Student: The target is a glycosyltransferase from a Desulfobacterales bacterium, possibly just one domain of it: MNKVSIILPTIRRIKAERCIEAALKYKGSVDVEIVQGFDTNRIGAPKMIKRLVDKSSHDLVMFLGDDTIPREGYMDGALKAMATLPDGWGLVGLNDQLNDGELLATHWLADKRLLPLLDGEFFHTGYWHCFCDRELTIRCKELSRYVYAPNAIINHDHPMKTGHPLTGDYGRVYSKKWFDHDSNLLADRSRNEWA

The starting nanobody, numbered sequentially along its chain, is: QVQLVESGGGSVQAGGSLRLSCAASGSTVSKYNFGWFRQAPGKEREGVAALLTRGKTAYYADSVKGRFTVSLDNAKNTVYLQMNSLKPEDTALYYCAARPLGVSVSNLFDKFAYWGQGTQVTVSA

Co-folded model of the target and the binder:
Amino acid sequence: MNKVSIILPTIRRIKAERCIEAALKYKGSVDVEIVQGFDTNRIGAPKMIKRLVDKSSHDLVMFLGDDTIPREGYMDGALKAMATLPDGWGLVGLNDQLNDGELLATHWLADKRLLPLLDGEFFHTGYWHCFCDRELTIRCKELSRYVYAPNAIINHDHPMKTGHPLTGDYGRVYSKKWFDHDSNLLADRSRNEWA
Amino acid sequence: QVQLVESGGGSVQAGGSLRLSCAASGSTVSKYNFGWFRQAPGKEREGVAALLTRGKTAYYADSVKGRFTVSLDNAKNTVYLQMNSLKPEDTALYYCAARPLGVSVSNLFDKFAYWGQGTQVTVSA
């Protein structure tokens, strides 16, 4: 019997409730633990995910954003993809039907055995807002322990919102300054072999 | 860092067409996803088209779907917005924007870091 901890950093309580409802409805026979944390101080996904992973009970952890709605078969699809990796463990990128999952593990199923290989963090906590998933994906590909699961579908609830302000959900900090910070961090870490 | 310069705006009568260009410099268009935005007087800026450059998939706001087409020319390092069957409601300052491929989003019109100065489109009745 597979046991999975779902890591759910939350800033939007009502959206998170819909995510949890769908995640539990479609989990199949998997024993699921919901590890939810509210990011009231807006510390960001990398730090919240580290905190929630540290609190989680199971070796398999799944990161879901609070604005995602898992579809029927999402868990089984992710677990089947995991089984194709060397010795059956690594990182599985989920299909959010919006981002290129071959390039970006925006949401994922991971085995905690990755943590020693990633210096103890899935998303490097030096990132403010972006590129943490790009780094994670690149590092797991270099380890030959990344696979994209197109059948593990988790929809975003508003992927085509056009009247949105020029900022994202954390948009007050999506200035050129924060983008430059995270972009430079990715480049520097890549040049230094992720040290 | 990519710099973006829009051109091709102007005045046209309703039913007419315009093609906007977004010339990129300092980097190649193949490293970014692109968006076209517009802002009419007294209104908030809104996304009208998005181009996911890998796979060349385009998305459109309902108000422009079927009338506007976004495309990309790698050789000219330029993104285009073809605007057909123009209406007075399309009158706005139009912006091109870029988002690096390594930036994930929850919405197609989020997280654009690089912006042009805009080009005016005026559609008279």

Tutor: All structures and binding effects here are computed rather than measured, and may be mistaken.

Student: Should p.Leu101Val + p.Gly102Leu + p.Lys111Arg, all in CDR3, be expected to bind worse than the starting design? Leu101 and Gly102 only graze the target, while Lys111 rests against its Tyr174.

Tutor: Yes, far worse in the prediction. The mutant has no reliable pose, so contacts cannot show which mutation is responsible.

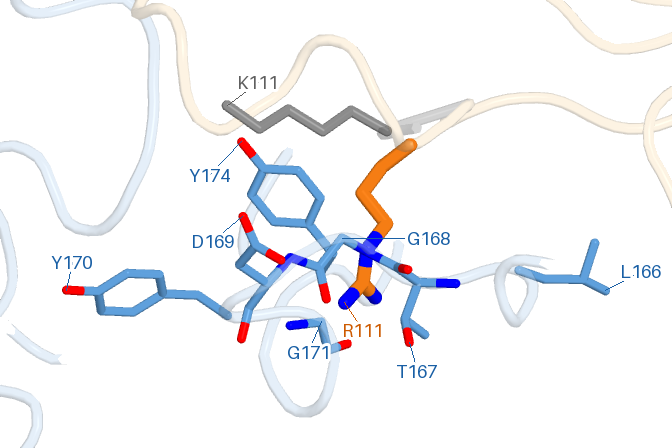
Binder p.Lys111Arg overlaid on the earlier pose near target Tyr170 and Tyr174, with the old side chain gray, the new one orange and target residues blue. These views use one predicted model apiece and draw its polar contacts as dashes; the discussion ignores those that don't recur across predictions.

Student: Quick check on p.Pro100Met + p.Asn107Phe + p.Lys111Val: predicted gain, loss, or wash? Pro100 touches target Phe179, Asn107 hydrogen-bonds to the backbone of target His158 and Lys161, and Lys111 meets target Tyr174.

Tutor: A large predicted loss, with no dependable pose. A phenyl ring cannot make the asparagine's hydrogen bonds, which may contribute.

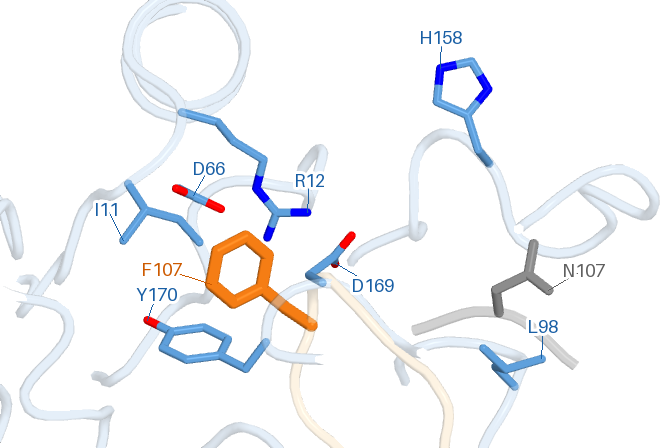
Binder p.Asn107Phe overlaid on the earlier pose, near target Leu98 and His158.

Student: Does p.Gly55Leu + p.Asn107Ser + p.Lys111Arg tend to improve or spoil predicted binding? Gly55, in CDR2, has no steady contact; Asn107 bonds to that same target backbone, and Lys111 lies against target Tyr174.

Tutor: It improves it greatly in the model, and this becomes the current lead. Leu55 reaches target Asp100, Ser107 keeps both backbone bonds, and Arg111 brushes target His129, Cys130 and Ser175. Added CDR2 contact and a smaller hydrogen-bond donor may help, though their shares are unknown. Arg111 was also in the first mutant, so it guarantees nothing.

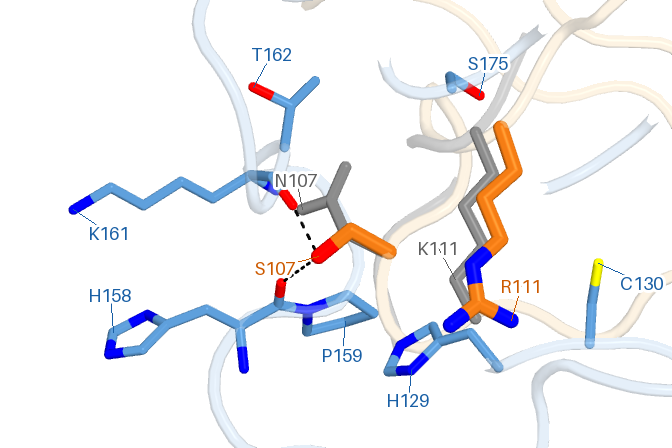
Binder p.Asn107Ser + p.Lys111Arg, with target His129, Cys130, His158 and Lys161.

Student: Should p.Leu52Pro + p.Ser107Thr + p.Tyr114Ile be expected to bind worse than the current lead? Leu52 in CDR2 grazes target Leu98, Ser107 makes those backbone bonds, and Tyr114 in CDR3 leans on target Phe179.

Tutor: Yes, far worse by prediction, and no convincing pose emerges. Proline could distort CDR2, or threonine's extra methyl could crowd the target loop, but both are guesses.

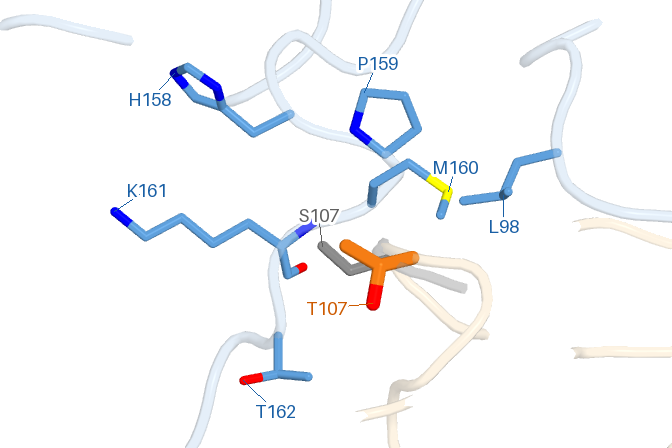
Binder p.Ser107Thr overlaid on the earlier pose, beside target His158 through Thr162.

Student: Predicted gain, loss, or wash for p.Leu55His + p.Ser104Asn + p.Phe109Trp? Leu55 touches target Asp100, Ser104 meets target Thr106 and hydrogen-bonds to its Asp133, and Phe109 sits against target Thr162.

Tutor: A heavy predicted loss. His55 hydrogen-bonds to target Asp100, Asn104 keeps the serine's contacts, and Trp109 adds target His164 and a bond to the Lys161 backbone. Yet Ser107 loses its bond to target His158. Perhaps the larger ring unsettles that loop; the contacts don't readily explain so large a drop.

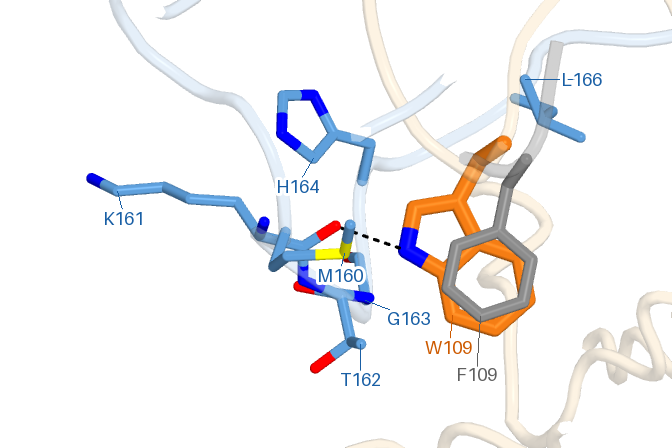
Binder p.Phe109Trp, with target Lys161, Thr162 and His164.

Student: Does the model say p.Arg54Val + p.Ser106Val + p.Arg111Tyr improves or spoils binding? Arg54 in CDR2 forms a salt bridge with target Asp100, Ser106 hydrogen-bonds to target Asp67, and Arg111 makes only light contact.

Tutor: It spoils predicted binding badly, and the pose shifts. Val54 hardly reaches target Asp100, Val106 meets target His156, and Tyr111 lies against target Cys130, Tyr174 and Phe179. That new packing apparently cannot make up for removing polar partners from two target aspartates.

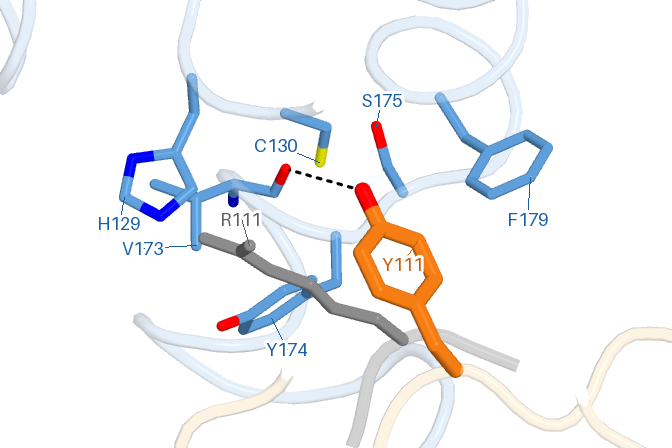
Binder p.Arg111Tyr, with target Cys130, Tyr174 and Phe179.

Student: Is p.Val103Pro + p.Leu108Pro + p.Arg111Ile predicted to bind worse than the current lead? Val103 nestles against target Phe131 and Phe179. Leu108 contacts target Leu98 and Met160 and shares a backbone hydrogen bond with its Pro159, while Arg111 skims the surface.

Tutor: Yes, worse in the model. Pro103 keeps both phenylalanines, and Ile111 grazes target Ser175. Pro108 touches target Leu98 and Pro159 but loses Met160 and the backbone bond. Proline has no amide hydrogen to donate, making it a plausible culprit.

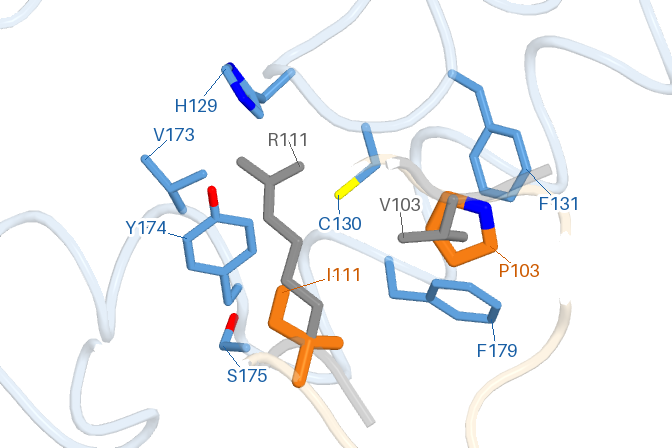
Binder p.Val103Pro + p.Arg111Ile, with target Phe131, Ser175 and Phe179.

Student: What about p.Arg111Thr + p.Phe112Leu + p.Tyr114Ile: computed gain, loss, or wash? Arg111 and Phe112 both brush target Ser175, and Tyr114 contacts target Phe179.

Tutor: A large computed loss. Leu112 settles against target Ser175, but Thr111 and Ile114 make no lasting contact. Binder Ala113 also leaves target Phe179, and Ser106 loses target Asp67. Uncovering that hydrophobic ring may be part of the cost.

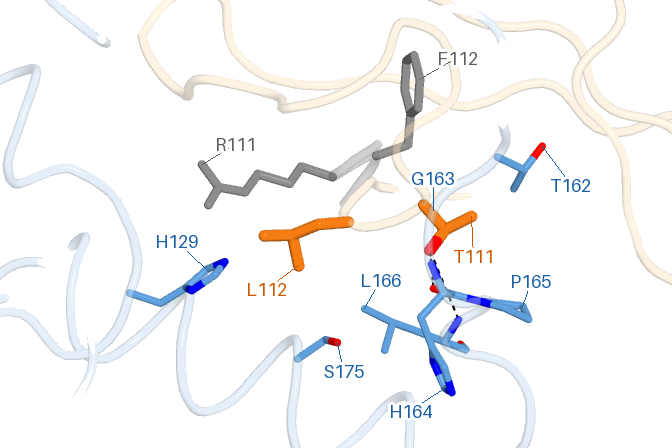
Binder p.Arg111Thr + p.Phe112Leu near target His129 and Ser175, with the old binder overlaid on the new pose.

Student: Would p.Leu55Arg + p.Ser107Glu + p.Tyr114Trp improve or spoil modelled binding? The old residues meet target Asp100, the His158 and Lys161 backbone, and Phe179, respectively.

Tutor: It spoils it severely in the prediction, leaving no trustworthy pose. Glutamate is longer than serine and, when charged, cannot donate a hydrogen bond, so it may suit that backbone poorly.

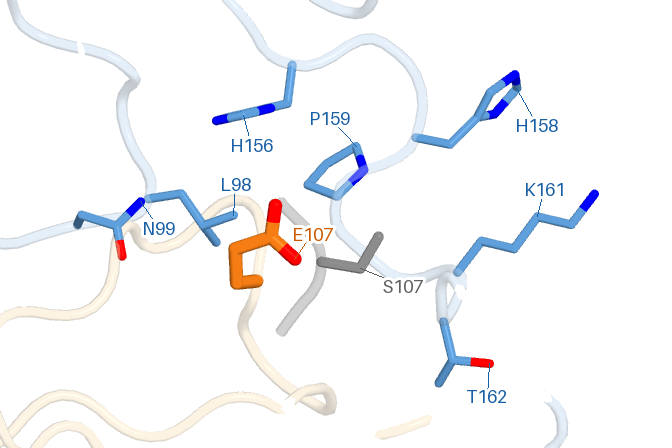
Binder p.Ser107Glu overlaid on the earlier pose, near target His158, Pro159 and Lys161.

Student: Should we expect p.Phe109Leu + p.Arg111Phe + p.Phe112Gln to bind worse than the current lead? Phe109 rests on target Thr162, and the other two just graze the target around Ser175.

Tutor: Yes, it is predicted to be worse. Leu109 moves to target Met160, Phe111 meets target Ser175 and Phe179, and Gln112 has no steady partner. Binder Ser104, Val105 and Ser106 each lose a contact, suggesting that the middle of CDR3 sits differently.

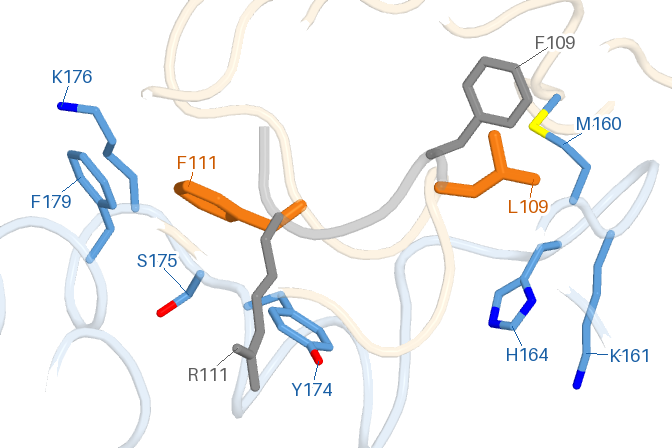
Binder p.Arg111Phe + p.Phe109Leu, with target Met160, Ser175 and Phe179.

Student: Quick check on p.Pro100Asp + p.Gly102Leu + p.Ala113Leu: predicted gain, loss, or wash? Pro100 touches target Phe131 and Phe179, Gly102 grazes the region around target Arg134, and Ala113 meets target Phe179.

Tutor: A predicted gain, making this the current lead. Binder Asp100 retains target Phe179, Leu102 lies against target Leu103 and Arg134, and Leu113 spans the helical target residues Ser175, Lys176 and Phe179. Binder Ser107 trades its bond to target His158 for one to the Pro159 backbone, and Tyr59 gains one to the target Gln97 backbone. The leucines plausibly fill unused space, although Leu102 did not rescue the first mutant.

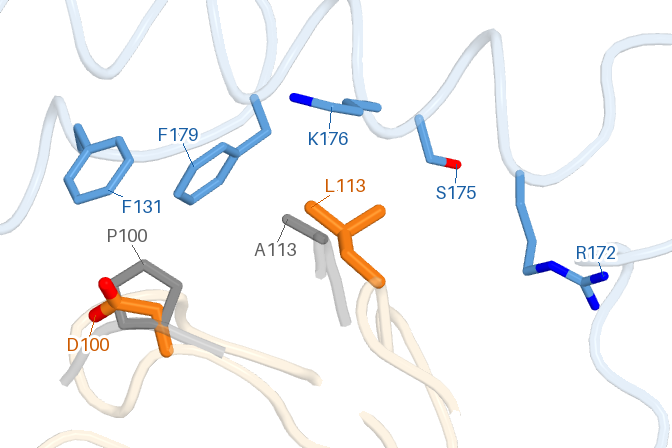
Binder p.Ala113Leu + p.Pro100Asp, with target Phe131, Ser175, Lys176 and Phe179.

Student: Is p.Tyr59Glu + p.Leu108Tyr + p.Asp110Ser predicted to improve or spoil binding? Tyr59 in CDR2 has that new bond and touches target Met160. Leu108 meets target Leu98, Pro159 and Met160, while Asp110 has no steady contact.

Tutor: It is predicted to spoil it greatly, and the model finds no secure pose. Putting charge and extra bulk beside a hydrophobic target patch could be responsible.

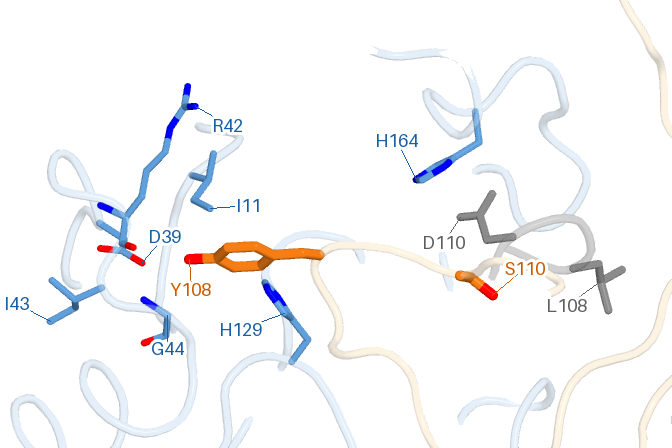
Binder p.Leu108Tyr + p.Asp110Ser overlaid on the earlier pose, with target Arg42, His129 and His164.

Student: Should p.Leu55Arg + p.Leu101Ile + p.Ser104His bind worse than the current lead in the model? Leu55 touches target Asp100, Leu101 skims target Leu103 and Leu104, and Ser104 hydrogen-bonds to target Asp133.

Tutor: No, it is predicted to bind about the same, so the current lead stays. Arg55 hydrogen-bonds to target Asn95 and the Asn99 backbone, and Ile101 contacts target Leu103. His104 meets target Thr106 but gives up Asp133, and Ser107 loses its bond to target Pro159. Gains and losses may cancel.

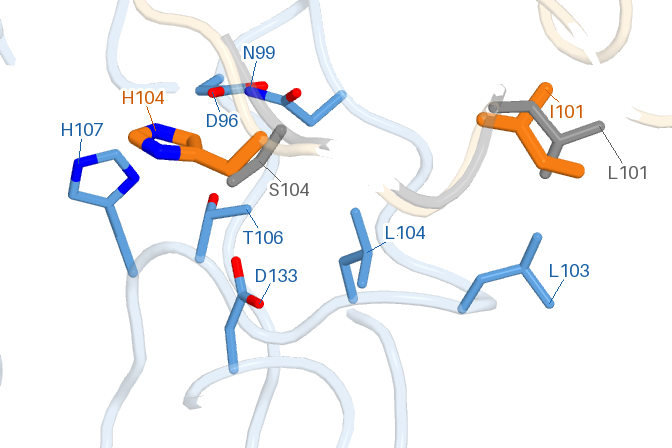
Binder p.Ser104His + p.Leu101Ile, with target Leu103, Thr106 and Asp133.

Student: Predicted gain, loss, or wash for p.Tyr59Ala + p.Asp100Asn + p.Val103Arg? Tyr59 engages target Gln97 and Met160, binder Asp100 touches target Phe179, and Val103 sits against target Phe131 and Phe179.

Tutor: A large predicted loss, without a credible pose. Alanine removes the tyrosine's ring and hydroxyl, while arginine brings a long, charged side chain where compact valine or proline made contact. Either could matter.

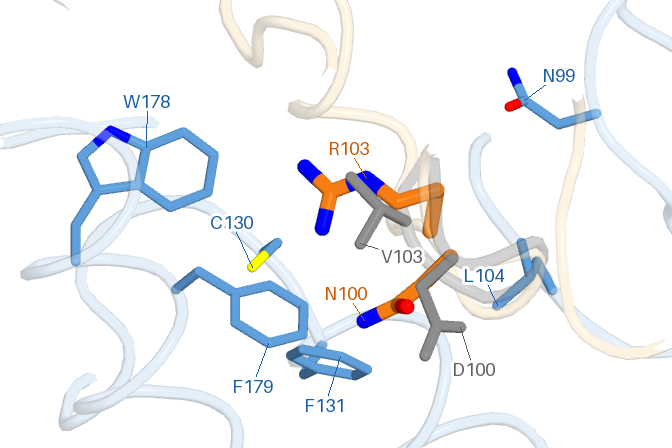
Binder p.Val103Arg + p.Asp100Asn overlaid on the earlier pose, near target Phe131 and Phe179.

Student: Does p.Tyr59Val + p.Phe109Met + p.Leu113Tyr tend to improve or spoil computed binding? Tyr59 meets target Gln97 and Met160, Phe109 covers target Met160 and Thr162, and Leu113 lies along target Ser175, Lys176 and Phe179.

Tutor: It spoils it markedly in the computation. Val59 and Met109 both keep target Met160, but the Gln97 bond and Thr162 contact disappear. Tyr113 adds target Tyr174, which apparently does not offset losing the other two aromatic rings.

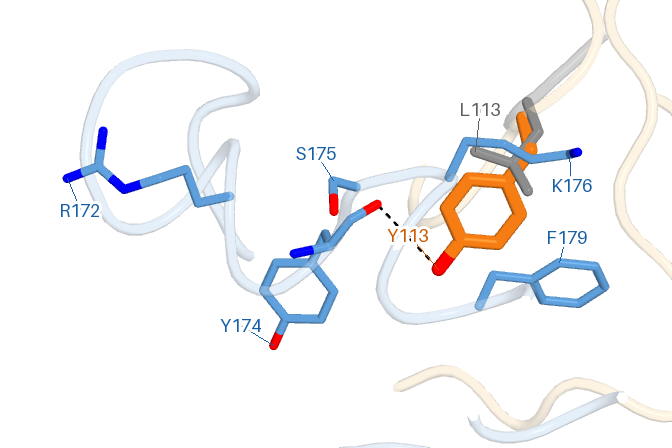
Binder p.Leu113Tyr, with target Tyr174, Ser175, Lys176 and Phe179.

Student: Is p.Asp100Asn + p.Ser107Asn + p.Phe109Leu expected to bind worse than the current lead? Binder Asp100 contacts target Phe179, Ser107 bonds to the target Pro159 backbone, and Phe109 meets target Met160 and Thr162.

Tutor: Yes, far worse by prediction, with no reliable pose to inspect. Asn107 made backbone bonds in the starting design, so any problem with it probably depends on its neighbours. The other two mutations each appeared in an earlier losing mutant, but never alone.

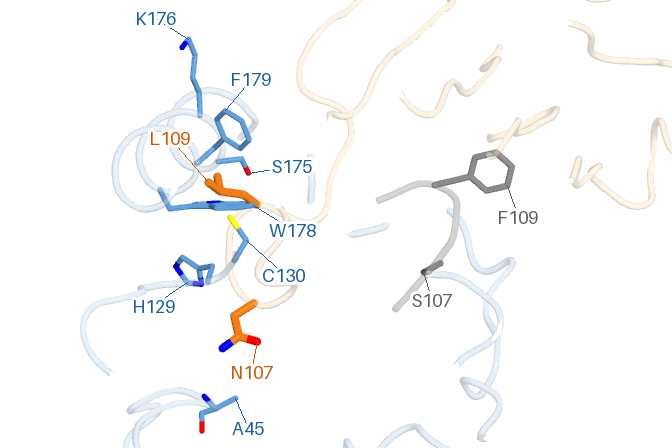
Binder p.Ser107Asn + p.Phe109Leu overlaid on the earlier pose, with target His129, Cys130 and Phe179.

Student: Modelled gain, loss, or wash for p.Leu102Glu + p.Ser106Asn + p.Arg111Thr? Leu102 rests against target Leu103 and Arg134. Ser106 now only brushes the target around Asp67, and Arg111 around His129.

Tutor: A modelled loss. Glu102 forms a salt bridge with target Arg134 and touches its Phe131, Asn106 meets target His156, and Thr111 grazes target Tyr174. However, Tyr59 loses its bond to target Gln97, and Leu113 loses target Lys176. The salt bridge may barely repay the cost of shedding water from its charges.

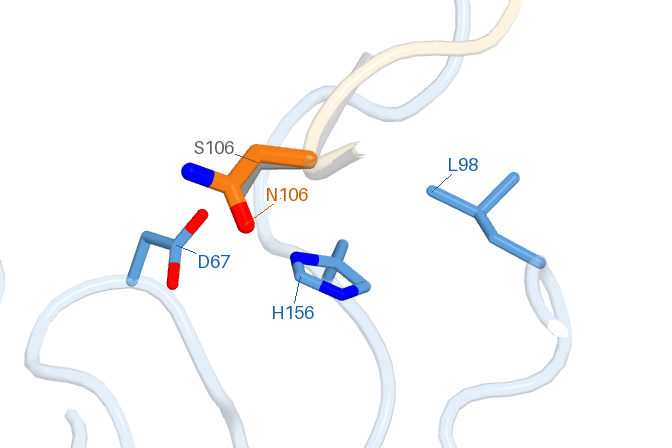
Binder p.Ser106Asn, with target Asp67, Leu98 and His156.

Student: Would p.Arg111Ile + p.Leu113Trp + p.Tyr114Glu improve or spoil predicted binding? Arg111 lightly touches the target, Leu113 spans its Ser175, Lys176 and Phe179, and Tyr114 now just grazes that Phe179.

Tutor: It spoils predicted binding badly, and the nanobody shifts. Ile111 lands on target His158 and Trp113 on target Met160, while Glu114 has no stable partner. Ser107 loses target Pro159, and Leu108 loses target Leu98. Tryptophan may be too bulky for the helical site, though the other mutations could also drive the move.

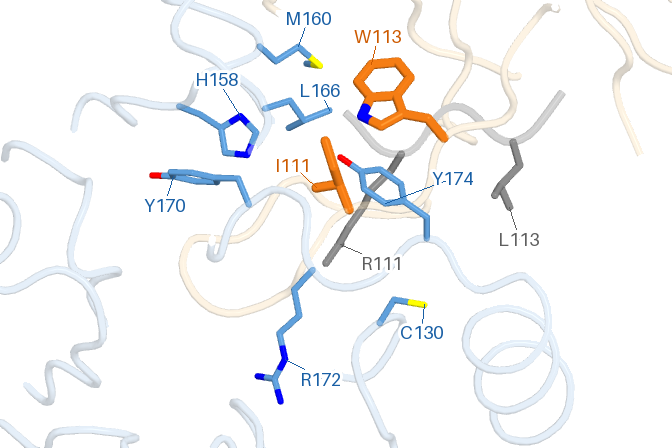
Binder p.Leu113Trp + p.Arg111Ile, with target His158, Met160 and Tyr174.

Student: Which design comes out best overall?

Tutor: The one carrying p.Gly55Leu + p.Pro100Asp + p.Gly102Leu + p.Asn107Ser + p.Lys111Arg + p.Ala113Leu. It is predicted to bind far better than the starting design, with a confidently modelled interface: QVQLVESGGGSVQAGGSLRLSCAASGSTVSKYNFGWFRQAPGKEREGVAALLTRLKTAYYADSVKGRFTVSLDNAKNTVYLQMNSLKPEDTALYYCAARDLLVSVSSLFDRFLYWGQGTQVTVSA

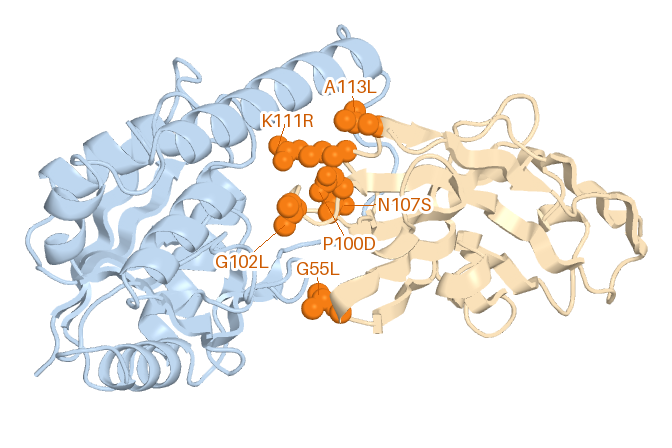
The whole final complex, with the target pale blue, the binder pale orange and side chains that differ from the start as orange spheres.

Student: What does this target want from a binder?

Tutor: The predictions favor hydrophobic cover in two regions, bearing in mind that no mutation was tested alone. In one, binder Val103 meets target Phe131 and Phe179, flanked by Asp100 and by medium-sized leucines at 102 and 113. In the other, binder Leu52, Leu108 and the aromatic Tyr59 and Phe109 cover target Leu98, Met160 and Thr162 between them.

They also favor well-placed polar contacts. Binder Arg54 pairs with target Asp100, with Leu55 alongside. Binder Ser107, a small donor, and the Leu108 backbone bond to the target Pro159 backbone, while Tyr59 bonds to the target Gln97 backbone and the Val105 backbone to target Asn99. Binder Ser104 bonds to target Asp133, although one mutant changes positions 55, 101 and 104 with no net predicted cost.

Avoid the changes that keep company with predicted losses: anything larger than serine at binder position 107, proline or tyrosine at 108, arginine at 103, large rings at 113, and replacing Arg54, Tyr59, Phe109, Arg111 or Tyr114, even though Arg111 and Tyr114 make little contact. A new contact is no guarantee of better predicted binding, particularly when the existing backbone hydrogen bonds give way.